# A nanobody against a bacterial DUF2017 domain-containing protein

Target sequence: MIPFVRRADGVHLGMSSGERGVLTSLTEQLQQVLDGDLSSDPVAARMFPDAYRDDPDASAEFRRWTESDLVAQKTTNASTVHAWLTGARDGAFTSEDEQAWLRCLTDLRLTIADRLGIVDAATEAQSYGADTGVGLRDVYDWLGYVQEHLVETLTSAR

Starting nanobody: QVQLQESGGGLVQPGGSLRLSCIASGRTSDINVMGWFRQVPGKERTFVSGIDSLFGNTYYVNSVKGRFTISRDRAKNTVYLQMNSLKPEDTAVYYCAADSFLLGTTYWGQGTQVTVSS

Predicted structure:
Amino acid sequence: MIPFVRRADGVHLGMSSGERGVLTSLTEQLQQVLDGDLSSDPVAARMFPDAYRDDPDASAEFRRWTESDLVAQKTTNASTVHAWLTGARDGAFTSEDEQAWLRCLTDLRLTIADRLGIVDAATEAQSYGADTGVGLRDVYDWLGYVQEHLVETLTSAR
Amino acid sequence: QVQLQESGGGLVQPGGSLRLSCIASGRTSDINVMGWFRQVPGKERTFVSGIDSLFGNTYYVNSVKGRFTISRDRAKNTVYLQMNSLKPEDTAVYYCAADSFLLGTTYWGQGTQVTVSS
């Protein structure tokens, strides 16, 4: 199924019901990750790089404020995408919808990339019994396809 | 918050067949992959087969390819493992497993014994 379709009034969500179901599951899991204790969650590390590590004047308070604003932005993006997937929103994307989708897809892929790194290390240690990572590469690649198609659709001439 | 219940294990002769079932209940929306592991006493659990919720891709360890078939009934949140041409080395406790792509939580059933013996 083509994930996004350009029509006369703009870009519309395509996706099969199965694909929407999977992405709904992923956005709900992302919302759980964003709602949890991010300081102790290793899968969140890629979403929040320490951009202030080498700034000796940066205070813990300023760093915490910046991270809270990013969490709020990511949470809003995930909620927007979820509303589209569950049918609470329909029609043509606004510019805000387009940005929410691009950013949420990036957040999903970054979170899965951290999981892939953990699985690869465990595989070398032969710990398949607890966490196999089965299907994780496939969903990562699929999200890349979805995001690439969105970018292509948004930049295409009509 | 996910509960898994296996069934279908038992005693069978070499070359025989069994069909395992696993029903998932609870917060099943967190499940992106379901599958089967097996464990021989004194050894770690090893992967047997899995099926994902994305495109229904199936995965098998090499030793069971062509003999075992995984399938699911999405409406019933149930996964099946059809085990044909069973060998004594397939004897193990078989565990149903469910995993999420982002949360990293693996849910396990209690296990069902499969014994292949003459």
């Amino acid at each position: 199924m083509i994930p996004f379709v350009r029509r006369a009034d703009g870009v519309h969500l395509g996706m099969s019901s199965g694909e929407r179901g999977v992405l709904t599951s992923l956005t709900e899991q992302l919302q759980q990750v964003l709602d949890g204790d991010l300081s102790s969650d290793p899968v969140a590390a890629r979403m929040f790089p320490d951009a202030y590590r080498d700034d000796p004047d940066a205070s813990a308070e300023f760093r915490r404020w910046t991270e809270s604003d990013l969490v709020a932005q990511k949470t809003t993006n995930a909620s927007t995408v979820h509303a589209w997937l569950t049918g609470a929103r329909d029609g043509a994307f606004t510019s805000e919808d387009e940005q929410a989708w691009l950013r949420c897809l990036t957040d999903l892929r970054l979170t899965i990339a951290d999981r892939l790194g953990i699985v690869d290390a465990a595989t070398e240690a032969q710990s398949y019994g607890a966490d196999t990572g089965v299907g994780l590469r496939d969903v990562y690649d699929w999200l890349g396809y979805v995001q690439e198609h969105l970018v292509e659709t948004l930049t295409s001439a009509r | 918050q996910v509960q898994l219940q296996e069934s279908g294990g038992g005693l069978v002769q070499p070359g025989g067949s069994l069909r395992l079932s696993c029903i998932a209940s609870g917060r099943t929306s967190d499940i992106n992959v379901m599958g089967w592991f097996r464990q021989v006493p004194g050894k770690e659990r090893t992967f047997v087969s899995g099926i994902d919720s994305l495109f229904g891709n199936t995965y098998y360890v090499n030793s069971v390819k062509g003999r075992f078939t995984i399938s699911r009934d999405r409406a019933k949140n149930t996964v099946y493992l059809q085990m044909n041409s069973l060998k004594p080395e397939d004897t193990a406790v078989y565990y149903c497993a469910a995993d999420s792509f982002l949360l990293g939580t693996t849910y396990w059933g209690q296990g069902t014994q499969v014994t292949v013996s003459s």

The site was mostly helical, with one face around target V22, S25 and Q29, further helices contributing R115, D138 and W142, and a loop carrying V134. Numbering runs sequentially along each chain and follows no antibody scheme. All structures and binding effects here came from computation, with no measurements behind them. Each trial was built on the best design so far, the template, and compared with it.

## The CDR3 tip and CDR2

In trial 1, due to D52S and L102R, the predicted interaction was severely undermined, and no reliable pose emerged. Binder D52 had made no lasting contact, but L102 had nestled against target Q29, L30, T111 and I112. A charge would plausibly be unwelcome in that largely nonpolar pocket, although the two swaps cannot be separated.

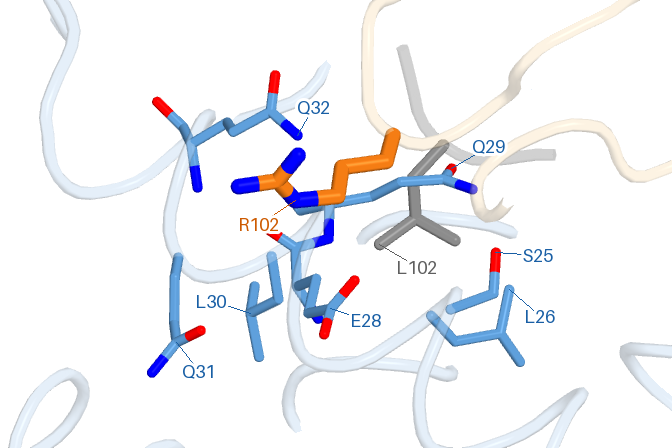
L102R laid onto the template's pose near target L26, Q29 and L30, with the old side chain gray, the new one orange and target residues blue. These views use one predicted model apiece and draw its polar contacts as dashes; the text counts only contacts that most of the models share.

With L103S applied in trial 2, binding was presumably reduced. The leucine had rested on target Q29 and Q32. Serine gave up both for a backbone hydrogen bond to target R115, apparently a poor exchange for the lost packing.

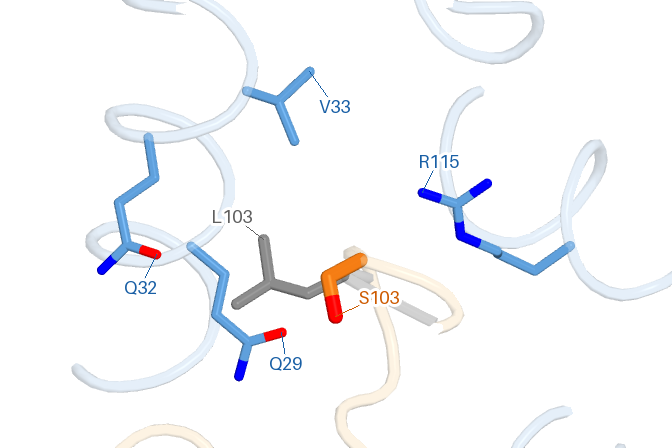
L103S with target Q29, Q32 and R115.

In trial 3, N57D in CDR2 and L103P in CDR3 were predicted to disfavor binding strongly, leaving no credible pose. Binder N57 had hydrogen-bonded to target D138, so aspartate might have set two acids against each other. Proline, which restricts the backbone, could equally have disturbed CDR3.

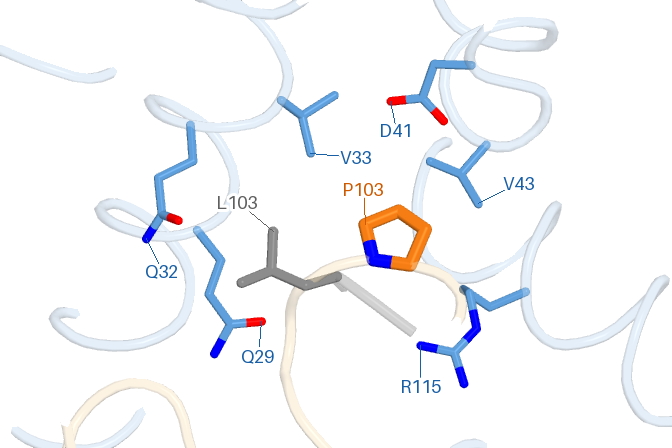
L103P laid onto the template's pose near target Q29, Q32 and V33.

In trial 4, variant L102I behaved as an improved binder in the model and became the template. Isoleucine kept leucine's contacts and added target L26 and L108, while binder D30 and L103 gained backbone hydrogen bonds to target Q29. Branching nearer the backbone probably suited the pocket's shape.

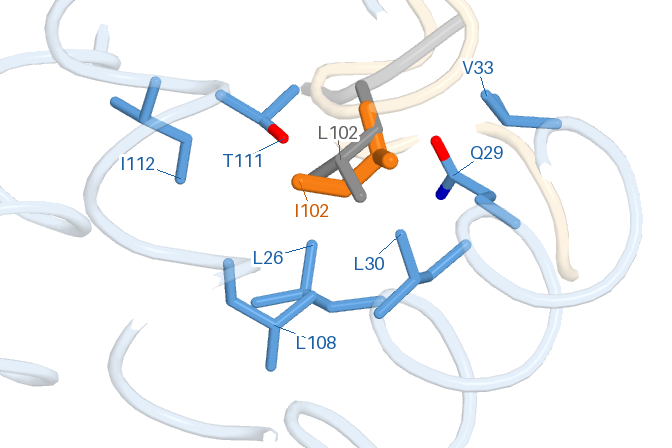
L102I among target L26, L30, L108, T111 and I112.

Due to L54Y in trial 5, the computed interaction was reinforced, and this swap too was carried forward. Leucine had touched target V22 and V139, whereas tyrosine lay along G21, V22 and S25, perhaps because a glycine leaves room for a flat ring against the helix. Binder F55 gained contacts with target E19 and V22, though binder N57 lost its bond to target D138.

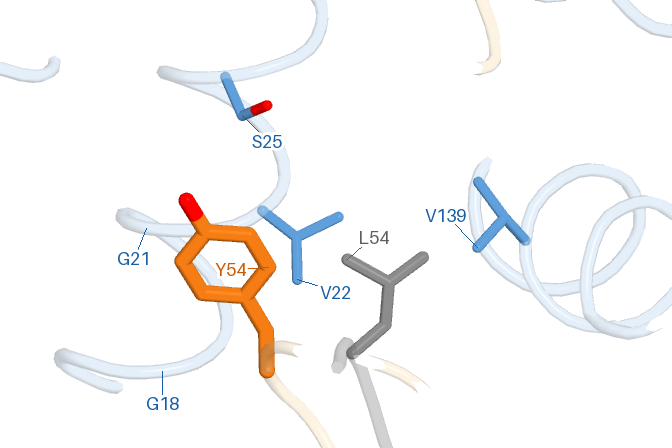
L54Y with target G21, V22, S25 and V139.

## CDR1 and the neighboring CDR3 residues

With S29T and L103F applied in trial 6, binding was presumably maintained, and the template stayed. Threonine preserved the backbone hydrogen bond to target S25. Phenylalanine kept leucine's contacts and reached target V33, but binder S100 lost its bond to target R115, so gains and losses may have cancelled.

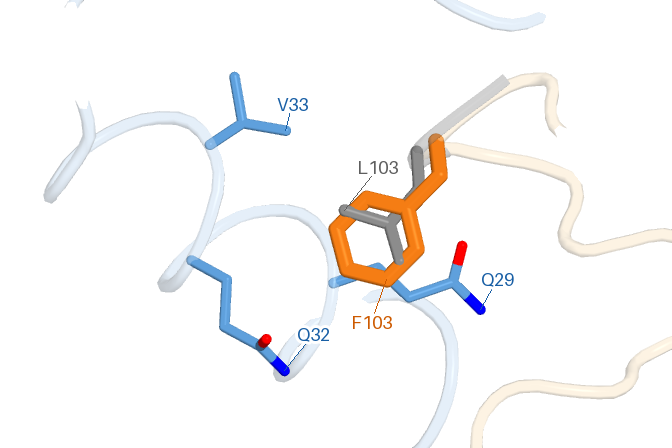
L103F against target Q29, Q32 and V33.

In trial 7, N32D in CDR1 was predicted to disfavor binding strongly. Both side chains hydrogen-bonded to target S25 and Q29, so the contacts alone do not explain it. A likely reason is the cost of burying a charge where a neutral amide could both donate and accept hydrogen bonds.

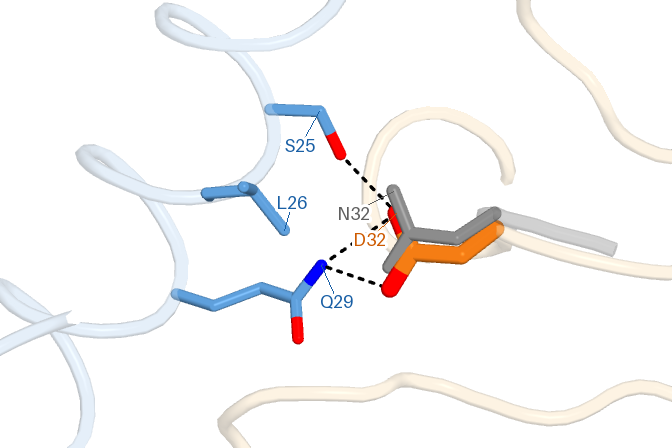
N32D beside target S25, L26 and Q29.

In trial 8, the variant with R27L and A98W behaved as a badly compromised binder in the model. Binder R27 had only grazed target Q32, and binder A98 target Y128, and neither replacement held a contact. Binder S29 lost its backbone bond to target S25. The loops may have shifted, but neither swap can be singled out.

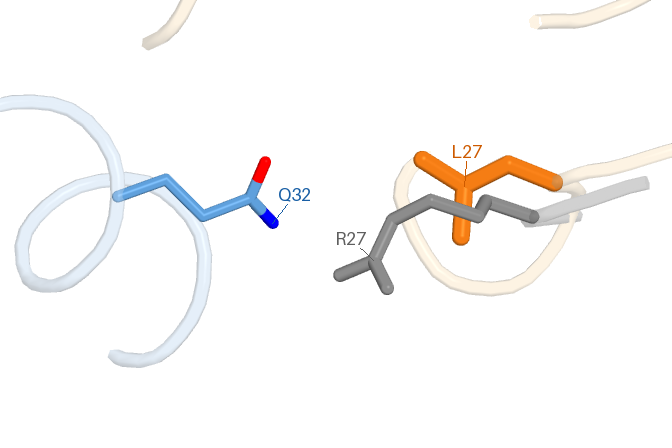
R27L near target Q32.

## Positions 54 and 59 and the core of CDR3

Due to Y54F and I102L in trial 9, the predicted interaction was greatly weakened. Phenylalanine lost touch with target G21, and leucine with target L108. Trial 4 had already favored isoleucine over leucine, but what the missing tyrosine hydroxyl cost remained unclear.

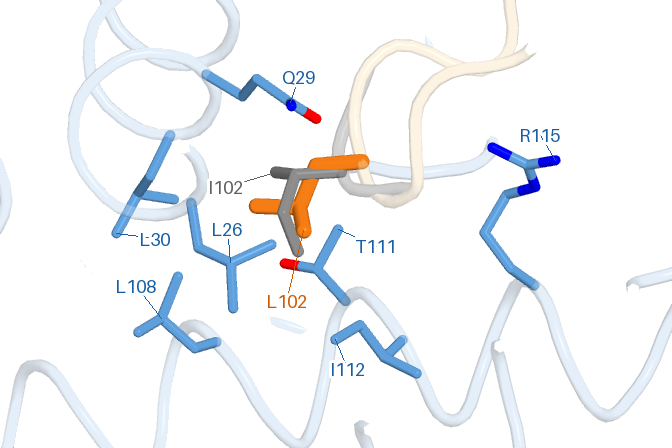
I102L among target L26, L30, L108, T111 and I112.

With I102A and T106I applied in trial 10, binding was presumably much reduced, and no dependable pose was found. Alanine would leave most of the pocket around target L26, L30 and I112 empty. Binder T106 had leaned on target Y128, however, so its replacement may have contributed.

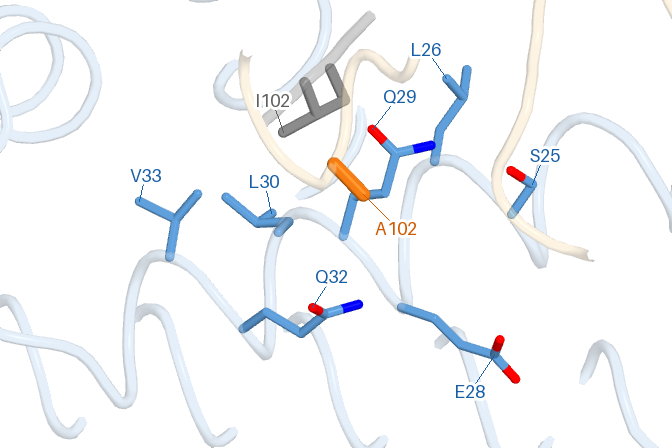
I102A laid onto the template's pose near target L26, Q29 and L30.

In trial 11, S100L in CDR3 was predicted to disfavor binding. Leucine retained serine's backbone bond to target R115 and added packing on target Q29. Binder D30, though, now sat close to target E28, and repulsion between those acids may have played a part.

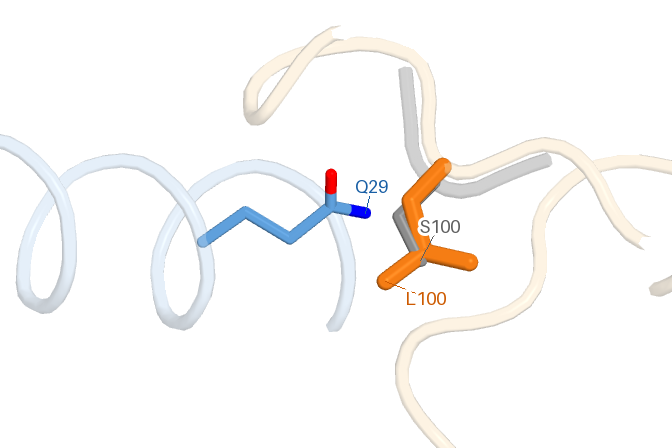
S100L beside target Q29.

In trial 12, variant I102Y behaved as a weaker binder in the model. Tyrosine reached target V33 and V43 and hydrogen-bonded to T111, but let go of L26 and I112. Binder F101 also lost its backbone bond to target Q29. The ring was probably too long to sit where isoleucine had.

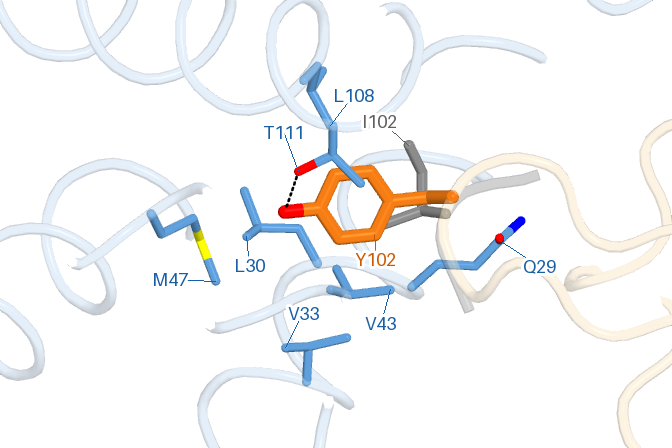
I102Y among target L30, V33, V43, L108 and T111.

Due to Y59R and L103I in trial 13, the computed interaction was undermined. Binder Y59 had covered target V134, G135 and D138 and hydrogen-bonded to the aspartate. Arginine touched only V134 and formed no salt bridge. Binder I103 also lacked leucine's contact with target Q32, so either swap could have been responsible.

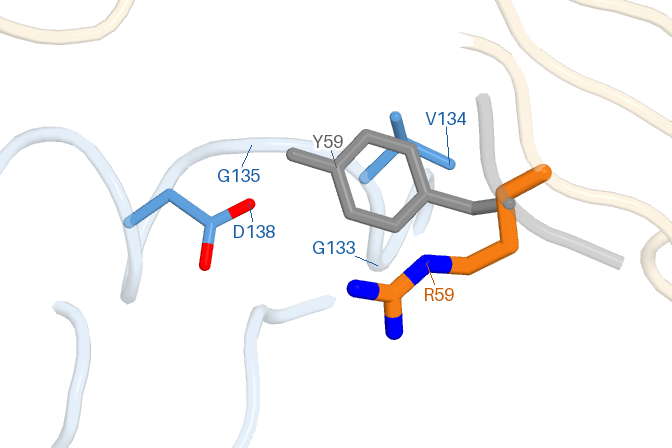
Y59R with target V134, G135 and D138.

With S100G applied in trial 14, binding was presumably reduced. The backbone bond to target R115 survived, and the contacts offered little explanation. Since both leucine and glycine fell short, serine may help set the loop's shape.

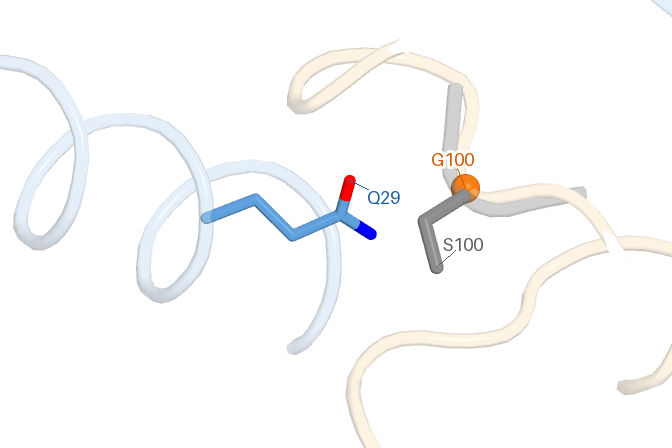
S100G near target Q29.

In trial 15, I102V had an essentially neutral influence on predicted binding, and isoleucine was retained. Valine held target L26, Q29, L30 and I112 while giving up L108 and T111. Those two contacts thus seemed dispensable, and the branching shared by valine and isoleucine may have mattered more than reach.

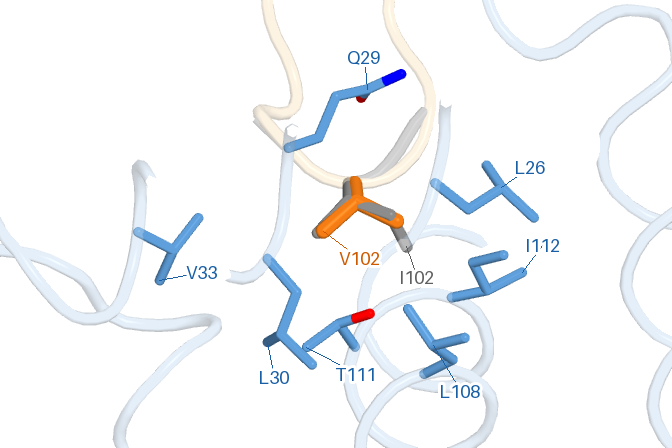
I102V among target L26, Q29, L30 and I112.

In trial 16, variant Y54H behaved about as well as the template in the model and did not displace it. Histidine stayed on target G21 and V22 but lost S25. A ring with a polar edge, lying over the glycine, may be what this position prefers.

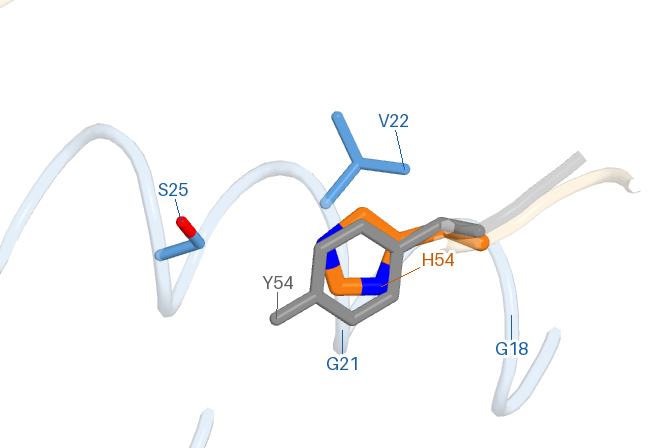
Y54H with target G21, V22 and S25.

## CDR1 along the helix, and position 52

Due to N32L in trial 17, the predicted interaction was severely undermined, with no trustworthy pose. Leucine's side chain cannot make the hydrogen bonds that asparagine formed with target S25 and Q29. Taken with trial 7, this suggested a need for a group that is polar yet uncharged.

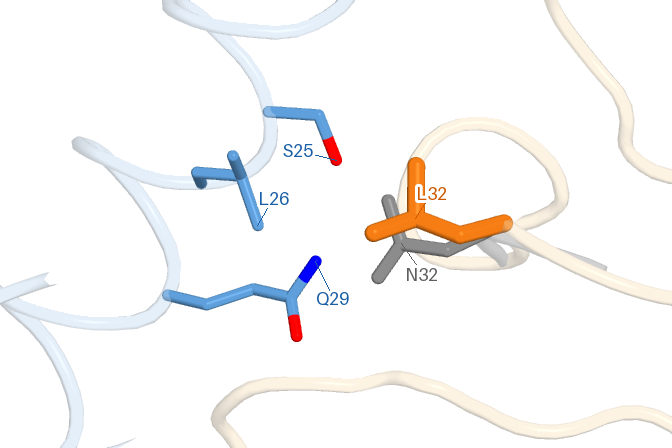
N32L laid onto the template's pose near target S25, L26 and Q29.

With D30I and D52E applied in trial 18, binding was presumably enhanced, and both were kept. Isoleucine preserved the backbone bond to target Q29 and traded aspartate's hydrogen bond to target Q32 for packing on Q29. Binder Q1 and R27 now bonded to target Q32 instead. Position 52 made no stable contact before or after, which points toward D30I, but neither swap was tried alone.

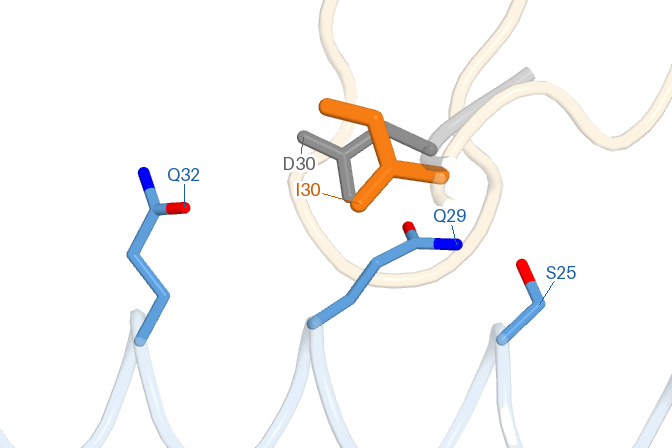
D30I with target S25, Q29 and Q32.

## What the target wants

The best design overall combined D30I, D52E, L54Y and L102I. It was predicted to bind far better than the starting nanobody, with a confidently modelled interface.

Final nanobody: QVQLQESGGGLVQPGGSLRLSCIASGRTSIINVMGWFRQVPGKERTFVSGIESYFGNTYYVNSVKGRFTISRDRAKNTVYLQMNSLKPEDTAVYYCAADSFILGTTYWGQGTQVTVSS

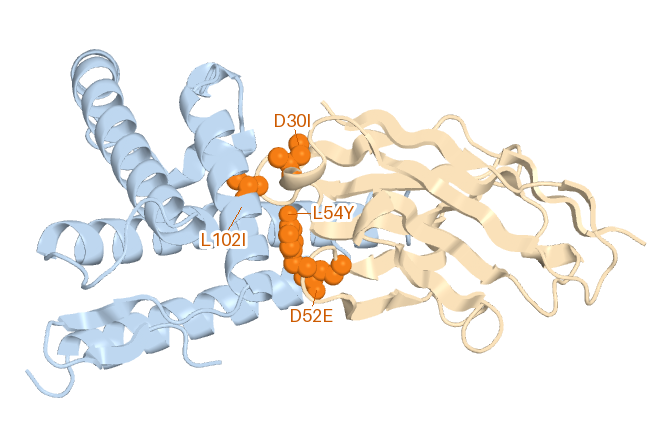
The final complex, with the target pale blue, the binder pale orange and the side chains that differ from the start as orange spheres.

The predictions favor isoleucine or valine at binder position 102, in the pocket lined by target L26, L30 and I112. Beside it, they favor serine at 100 and a large hydrophobic residue at 103, either leucine or possibly phenylalanine. Target Q29 was the hub for hydrogen bonds, engaging the backbone of binder residues 30 and 101 to 103 as well as binder N32, which is best kept as asparagine.

In CDR2, the predictions favor tyrosine or histidine at 54, over target G21 and V22, and tentatively tyrosine at 59, facing target D138. Isoleucine at 30 with glutamate at 52 is supported only as a pair. Binder F55 on target W142, F101 against target L26, L136 and V139, and the salt bridge from binder D99 to target R115 also contributed to the final interface, but those positions were never varied.

The predictions argue against aspartate or leucine at 32, leucine or glycine at 100, leucine or tyrosine at 102, and serine at 103. Arginine or alanine at 102 and proline at 103 also look risky, though each was tried only alongside another swap.